Substitutions in a minibinder against a DUF1566 domain-containing protein from an Actinomycetes bacterium

Target sequence: MDMHRAAGSQYFEAACAGWQHNCVSGYADPRAVWGCMGDPIPGAEGTAIGTGEQNTLDILAGCLTEDIAARLADAYTVTVNSVVYEDWFLPSKDELLEMYSIRTEGFSPYYYLSSSEKVHTTSWAVLFSSGYPQPYYGKHVEANVRPVRSF

Starting binder sequence: MKIRVKVSDDNPEVRVKVLGADDDDEPLVEVEAPDDSDYIVTPERDEDGDVVVTVTKDAEEAARHAARR

Predicted starting complex, target first:
Amino acid sequence: MDMHRAAGSQYFEAACAGWQHNCVSGYADPRAVWGCMGDPIPGAEGTAIGTGEQNTLDILAGCLTEDIAARLADAYTVTVNSVVYEDWFLPSKDELLEMYSIRTEGFSPYYYLSSSEKVHTTSWAVLFSSGYPQPYYGKHVEANVRPVRSF
Amino acid sequence: MKIRVKVSDDNPEVRVKVLGADDDDEPLVEVEAPDDSDYIVTPERDEDGDVVVTVTKDAEEAARHAARR
Repeated sequence: MDMHRAAGSQYFEAACAGWQHNCVSGYADPRAVWGCMGDPIPGAEGTAIGTGEQNTLDILAGCLTEDIAARLADAYTVTVNSVVYEDWFLPSKDELLEMYSIRTEGFSPYYYLSSSEKVHTTSWAVLFSSGYPQPYYGKHVEANVRPVRSF
Repeated sequence: MKIRVKVSDDNPEVRVKVLGADDDDEPLVEVEAPDDSDYIVTPERDEDGDVVVTVTKDAEEAARHAARR
């Protein structure tokens, strides 16, 4: 599991490389859409570190589509040494940028979705080859998903 | 593989930076536009396997591009 310090003295952990494949290396991150293109999602606009969990909850409440990035992240569970970890969420824009800045685990160089809505048609996504935060990424476009959790 | 950029309204303030294009992977493309813009960026592959990056303000047009494979 990937561990790093977030600003403000919280810790964030990214799901392992191959998180949908029992952490077996060589598997790409799964892809999903942000969802509900054209519909504003109340409350999912936080970009700061510490906002991704609430954004994820608000997306789940406001967008009932089954195969969206927030639902994929929220559904993740893993058991390590008899401890169940099930408090995963889609990172906010700034949490995702923090993951980029200290990335050490099999991340793809392509776009990753944040839980941060920009407007009713777009979300923030980060291009992992450069760290570019794209505010105009269409909610209907698939991109890579890597859940995080805080502790 | 070819990368084509389609900007629907000829706005010179929209800038598209191509960082690279791998043979069979997603395009490495960054799109800049003025703050508070309502552009929608839709990277996709067309019927020939070429990468097309569509930048449009029309949500229906954007959705049609991503839905086609």

The target site comprises strand residues Y111, L127, Y132 and Q134 and loops bearing R31, M37, Y110, Y136, H140 and their neighbors. Binder strand 3 initially lies along target Y110, Y111 and Y132, strand 4 meets M37 and the Y136–V141 loop, and the helix reaches H140.

All structures and effects on binding are computational calls from predicted interfaces, not measurements. Each variant is compared with the parent, the best design so far. Substituted residues belong to the binder, and their contact partners to the target.

Variant 1. E26→Q + P27→A + L28→A. In strand 3, E26 forms a salt bridge with target R31, E26 and L28 pack against Y110, and P27 has no steady contact. The calculation favors the variant, which becomes the parent. Q26 lies against R31 and Y110 and hydrogen-bonds to N144, while A28 touches Y110 and L127. Binder D22 and D24 gain backbone hydrogen bonds as V31 and P34 each lose one. Removing proline may regularize the strand, but no substitution is isolated.

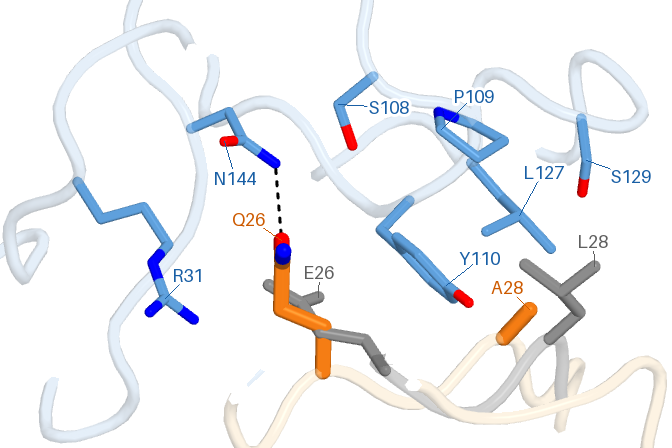
E26→Q and L28→A near target R31, Y110, L127 and N144, with old side chains gray, new ones orange and target residues blue. These views use one predicted model apiece and draw its polar contacts as dashes; the discussion ignores those that don't recur across predictions.

Variant 2. L19→Q + V31→H. L19, in strand 2, grazes target L127, S129 and S130, and V31, in strand 3, makes a backbone hydrogen bond to Y132. The pair is strongly disfavored, and the model cannot place the binder reliably. Replacing two hydrophobic strand residues with polar ones may unsettle the sheet.

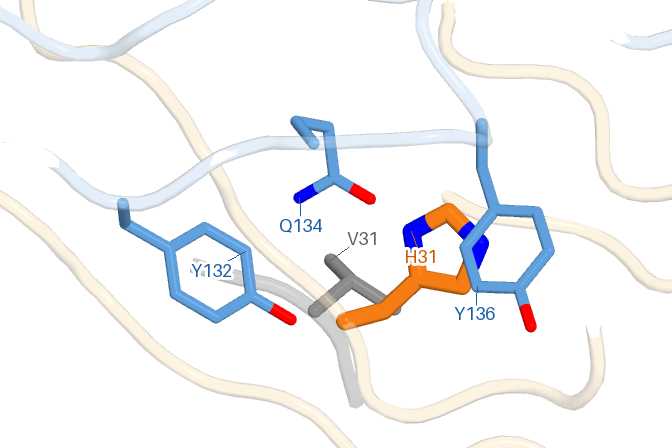
V31→H, overlaid on the parent's pose, with target Y132, Q134 and Y136.

Variant 3. D22→G + Q26→E + I40→P. D22, in strand 2, contacts target Y110, Q26 meets R31, Y110 and N144, and I40, in strand 4, packs against M37, T121 and T122. The calculation strongly disfavors this set. E26 restores the salt bridge, G22 keeps a backbone bond to Y110, and P40 retains isoleucine's partners, although binder D24 loses R31 and Y39 loses Y136. Proline, lacking an amide hydrogen, may distort strand 4.

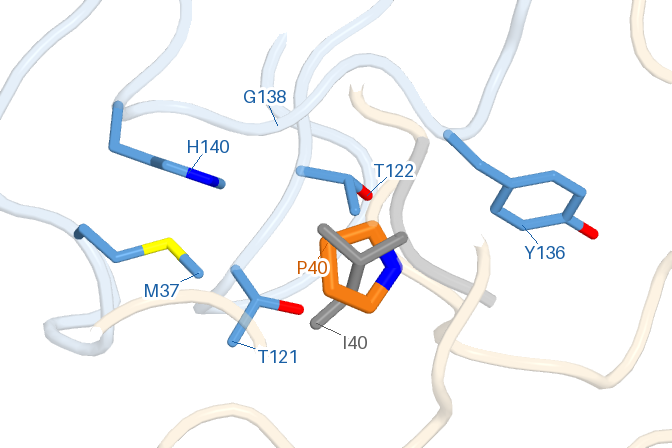
I40→P with target M37, T121 and T122.

Variant 4. V29→E + E30→H + A33→K. The backbone of V29 bonds to target Y111, E30 bonds to S130 and packs against L127 and Y132, and loop residue A33 touches Y136. This variant is heavily disfavored, with no dependable binding mode. Long charged side chains may fit poorly at 29 and 33, or the loss of E30 may be responsible.

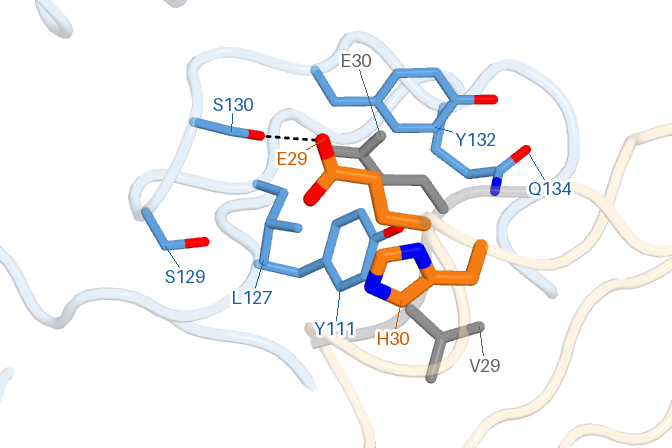
V29→E and E30→H with target Y111, L127, S130 and Y132.

Variant 5. G20→E + A28→F + P43→R. G20, in strand 2, skims target Y110, A28 touches Y110 and L127, and P43, in strand 4, rests on V141. The result is strongly disfavored. E20 has no steady partner, F28 packs against Y110 and Y111, and R43 only brushes V141 and E142. Binder D24 also loses R31. The rigid phenyl ring may displace the strand, and arginine may suit the nonpolar surface poorly.

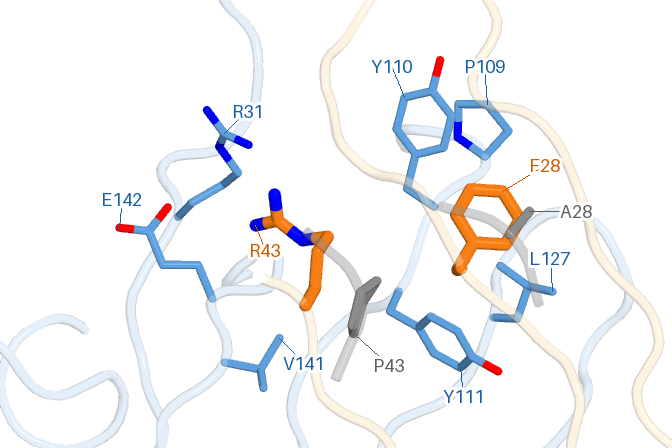
A28→F and P43→R with target Y110, Y111, V141 and E142.

Variant 6. D22→G + D23→P + A63→E. D22 packs against target Y110 and bonds to it through the backbone, whereas D23 and helix residue A63 have no steady contacts. The calculation favors these substitutions, and all are carried forward. G22 keeps the backbone bond, P23 grazes Y110, and E63 packs against M37 and H140. Binder V31 regains its bond to Q134. The longer side chain at 63 may help anchor the helix, and removing two aspartates may ease repulsion within an acidic stretch.

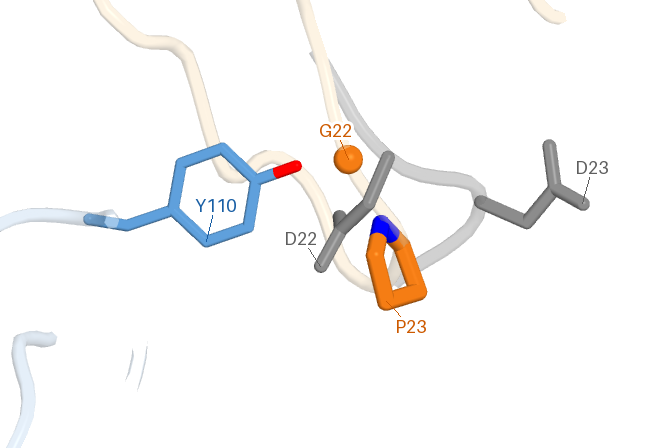
D22→G and D23→P beside target Y110.

Variant 7. Q26→Y + A27→D + E63→M. Q26 engages target R31, Y110 and N144, A27 lightly touches Y110, Y111 and L127, and E63 lies against M37 and H140. The combination is strongly disfavored, and its placement is uncertain. Tyrosine may be too bulky at 26, and aspartate is a poor strand former that would bring charge near hydrophobic groups.

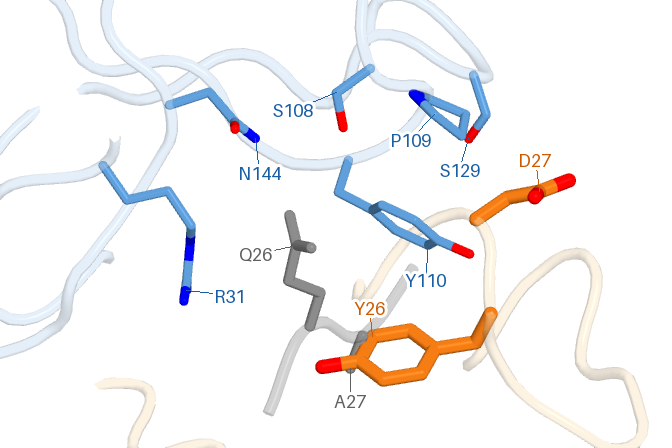
Q26→Y and A27→D, overlaid on the parent's pose, with target R31, Y110 and N144.

Variant 8. Q26→L + E30→M + I40→K. Q26 and E30 hydrogen-bond to target N144 and S130, respectively, and I40 covers M37, T121 and T122. The calculation disfavors the variant by a wide margin and finds no reliable arrangement. The likely costs are two side chains that cannot make those bonds and a charge placed against methionine.

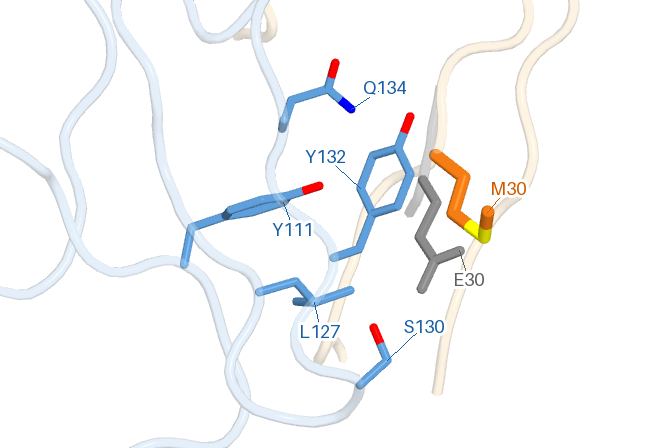
E30→M, overlaid on the parent's pose, with target L127, S130 and Y132.

Variant 9. I40→L + E63→A + R68→Y. I40 and E63 both pack against target M37, with I40 also meeting T121 and T122 and E63 meeting H140; R68, near the C terminus, has no steady partner. This set is strongly disfavored. L40 keeps M37 but trades both threonines for H140, A63 loses contact, and Y68 only grazes M37. Binder T42 loses its hydrogen bond to H140. Isoleucine's β-branched shape may matter, though shortening residue 63 could equally explain the result.

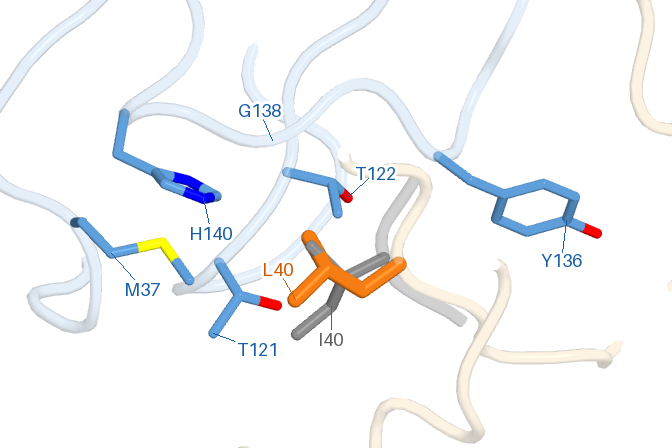
I40→L with target M37, T121, T122 and H140.

Variant 10. D35→E + P43→I. Loop residue D35 makes no steady contact, and P43 rests on target V141. The pair is favored by the calculation and defines the new parent. E35 remains free, while I43 packs against Y111. Binder P23 settles onto Y110, and E30 leaves L127. Isoleucine is the likelier contributor, since it suits a strand and offers a nonpolar surface to the tyrosine ring.

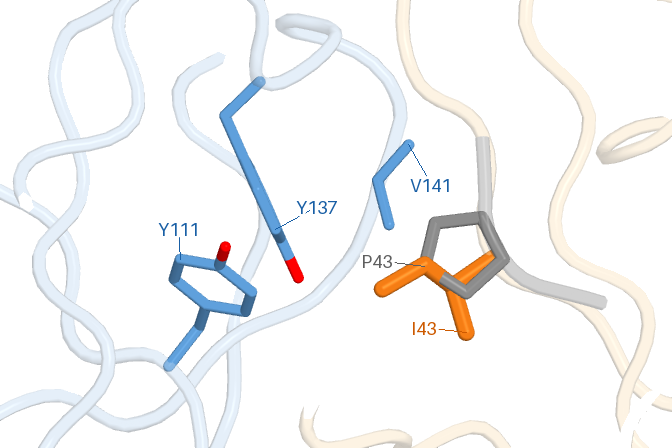
P43→I with target Y111, Y137 and V141.

Variant 11. D25→Q + E30→Y + E63→L. Loop residue D25 brushes target R31, E30 meets S130 and Y132, and E63 meets M37 and H140. The calculation strongly disfavors the variant and leaves its position unresolved. Three acidic groups disappear together. Histidine, methionine and tyrosine at 30 all accompany this outcome, suggesting a preference for glutamate, though none is tested alone.

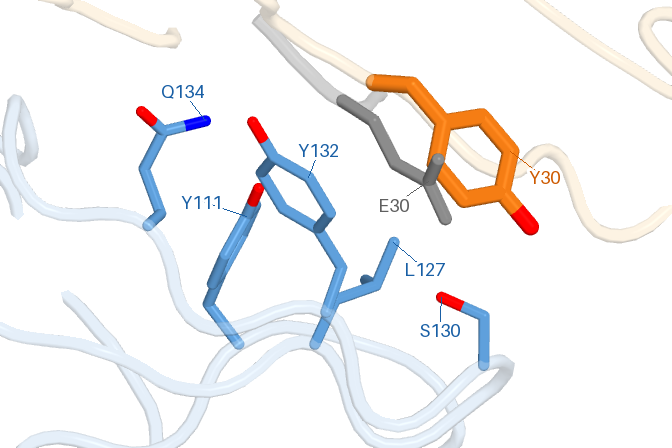
E30→Y, overlaid on the parent's pose, with target L127, S130 and Y132.

Variant 12. N11→K + A21→V + H65→E. A21, in strand 2, makes a backbone hydrogen bond to target Y110; N11, in a loop, and H65, in the helix, have no steady contacts. The calculation is essentially indifferent, so the parent stays. K11 remains free and V21 only skims Y110. Binder E65 and E61 hydrogen-bond to H140, but A62 loses its bond there and E63 leaves M37. Gains and losses may cancel.

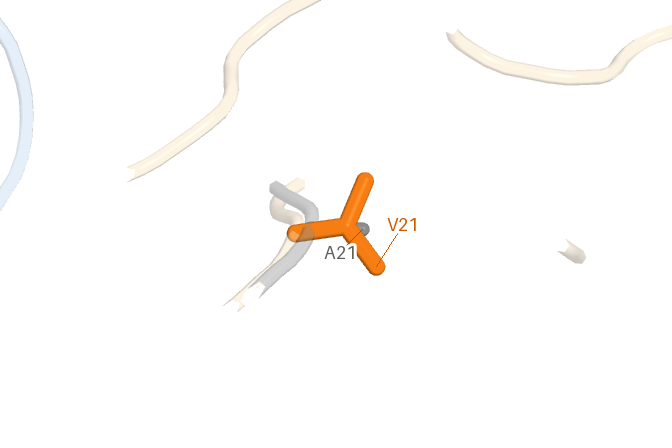
A21→V, with no target residue close enough to be drawn.

Variant 13. Q26→A + A62→P. Q26 contacts target R31, Y110 and N144, and the backbone of helix residue A62 bonds to H140. The pair is disfavored. A26 retains only Y110, P62 has no steady contact, and binder E63 and A66 lose M37 and H140, respectively. Alanine cannot replace the amide's hydrogen bond, and proline probably disturbs the helix.

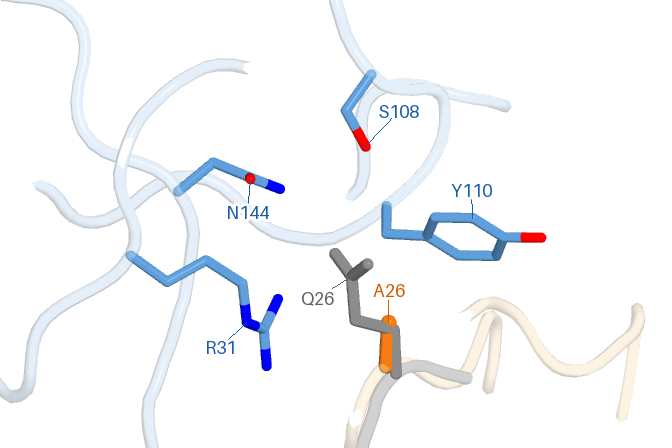
Q26→A with target R31, Y110 and N144.

Variant 14. P23→D + A28→K + E32→Q. P23 packs against target Y110, A28 against Y110 and L127, and E32, in strand 3, grazes Y132. The variant is neither favored nor disfavored, and is not retained. D23 keeps Y110, K28 reaches P109, Y110 and S129, and Q32 packs against Y132, while binder A21 loses its backbone bond. Position 28 apparently accommodates a long side chain that is flexible.

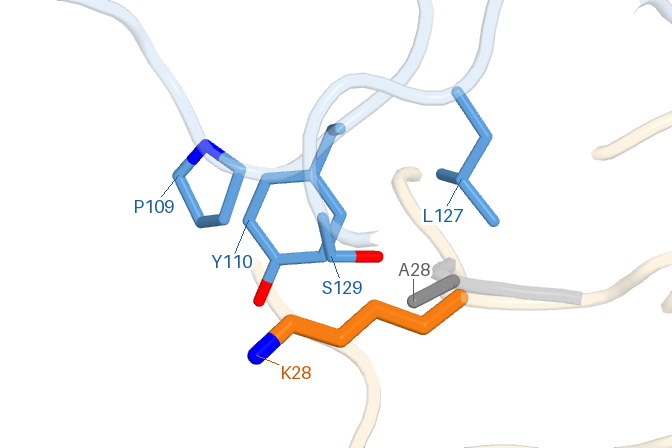
A28→K with target P109, Y110, L127 and S129.

Variant 15. G22→D + A28→L + I43→P. G22 skims target Y110, A28 touches Y110 and L127, and I43 packs against Y111. This return to three starting residues is strongly disfavored. D22 forms a salt bridge with R31, L28 keeps alanine's partners, and P43 contacts V141 instead of Y111. Binder Q26 loses its packing against R31 and Y110, and A21 its backbone bond. The new ion pair seems not to offset these losses.

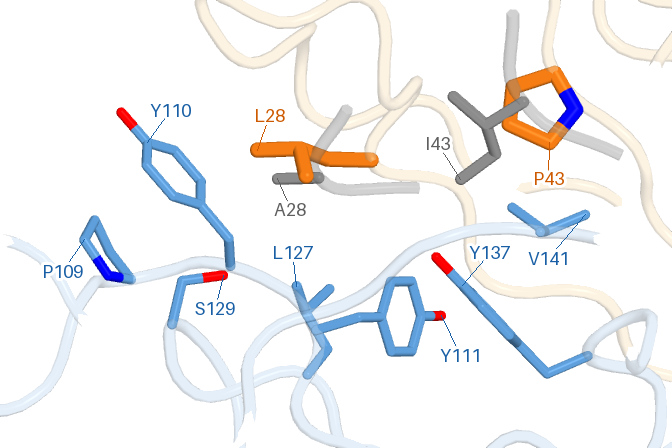
A28→L and I43→P with target Y110, Y111, L127 and V141.

Variant 16. A21→V + D48→S. The backbone of A21 bonds to target Y110, and loop residue D48 has no steady partner. The calculation disfavors the pair. V21 keeps the bond and S48 remains free, but binder A62 loses its bond to H140. The local contacts do not explain the result, particularly as V21 also occurs in the neutral variant 12.

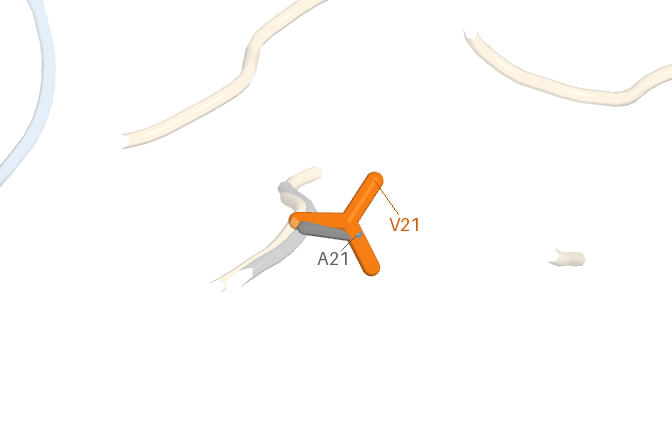
A21→V, with no target residue within drawing range.

The best design is variant 10, which the calculation favors strongly over the start and models with a confident interface. It carries D22→G + D23→P + E26→Q + P27→A + L28→A + D35→E + P43→I + A63→E.

Final binder sequence: MKIRVKVSDDNPEVRVKVLGAGPDDQAAVEVEAPEDSDYIVTIERDEDGDVVVTVTKDAEEAERHAARR

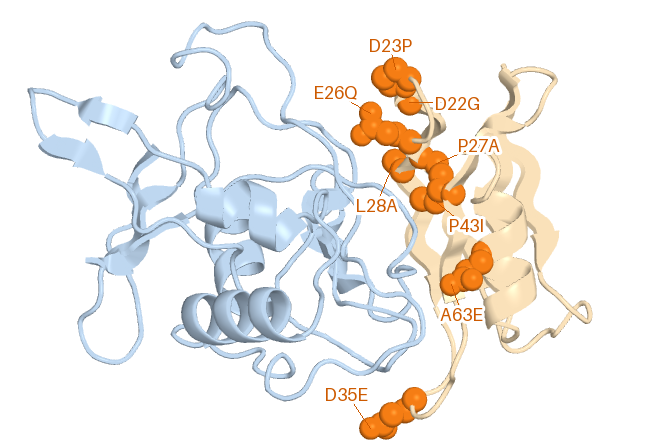
The final complex, with the target pale blue, the binder pale orange and side chains that differ from the start as orange spheres.

The predictions favor a binder whose backbone at V29, V31 and V41 hydrogen-bonds to target Y111, Y132, Q134, Y136 and G138. Around that framework they favor glutamine at 26 for target N144, glutamate at 30 for S130, and alanine at 28 beside Y110, where lysine is also tolerated. Isoleucine is preferred at 40, against target M37, T121 and T122, and at 43, against Y111. Binder T42 and an intact helix bearing A62 and E63 hold target H140.

The predictions argue against proline at 40 or 62, aromatic residues at 26, 28 or 30, polar replacements for V29 or V31, and pursuing a salt bridge to target R31 at the expense of packing. Because every variant combines substitutions, each preference remains an inference.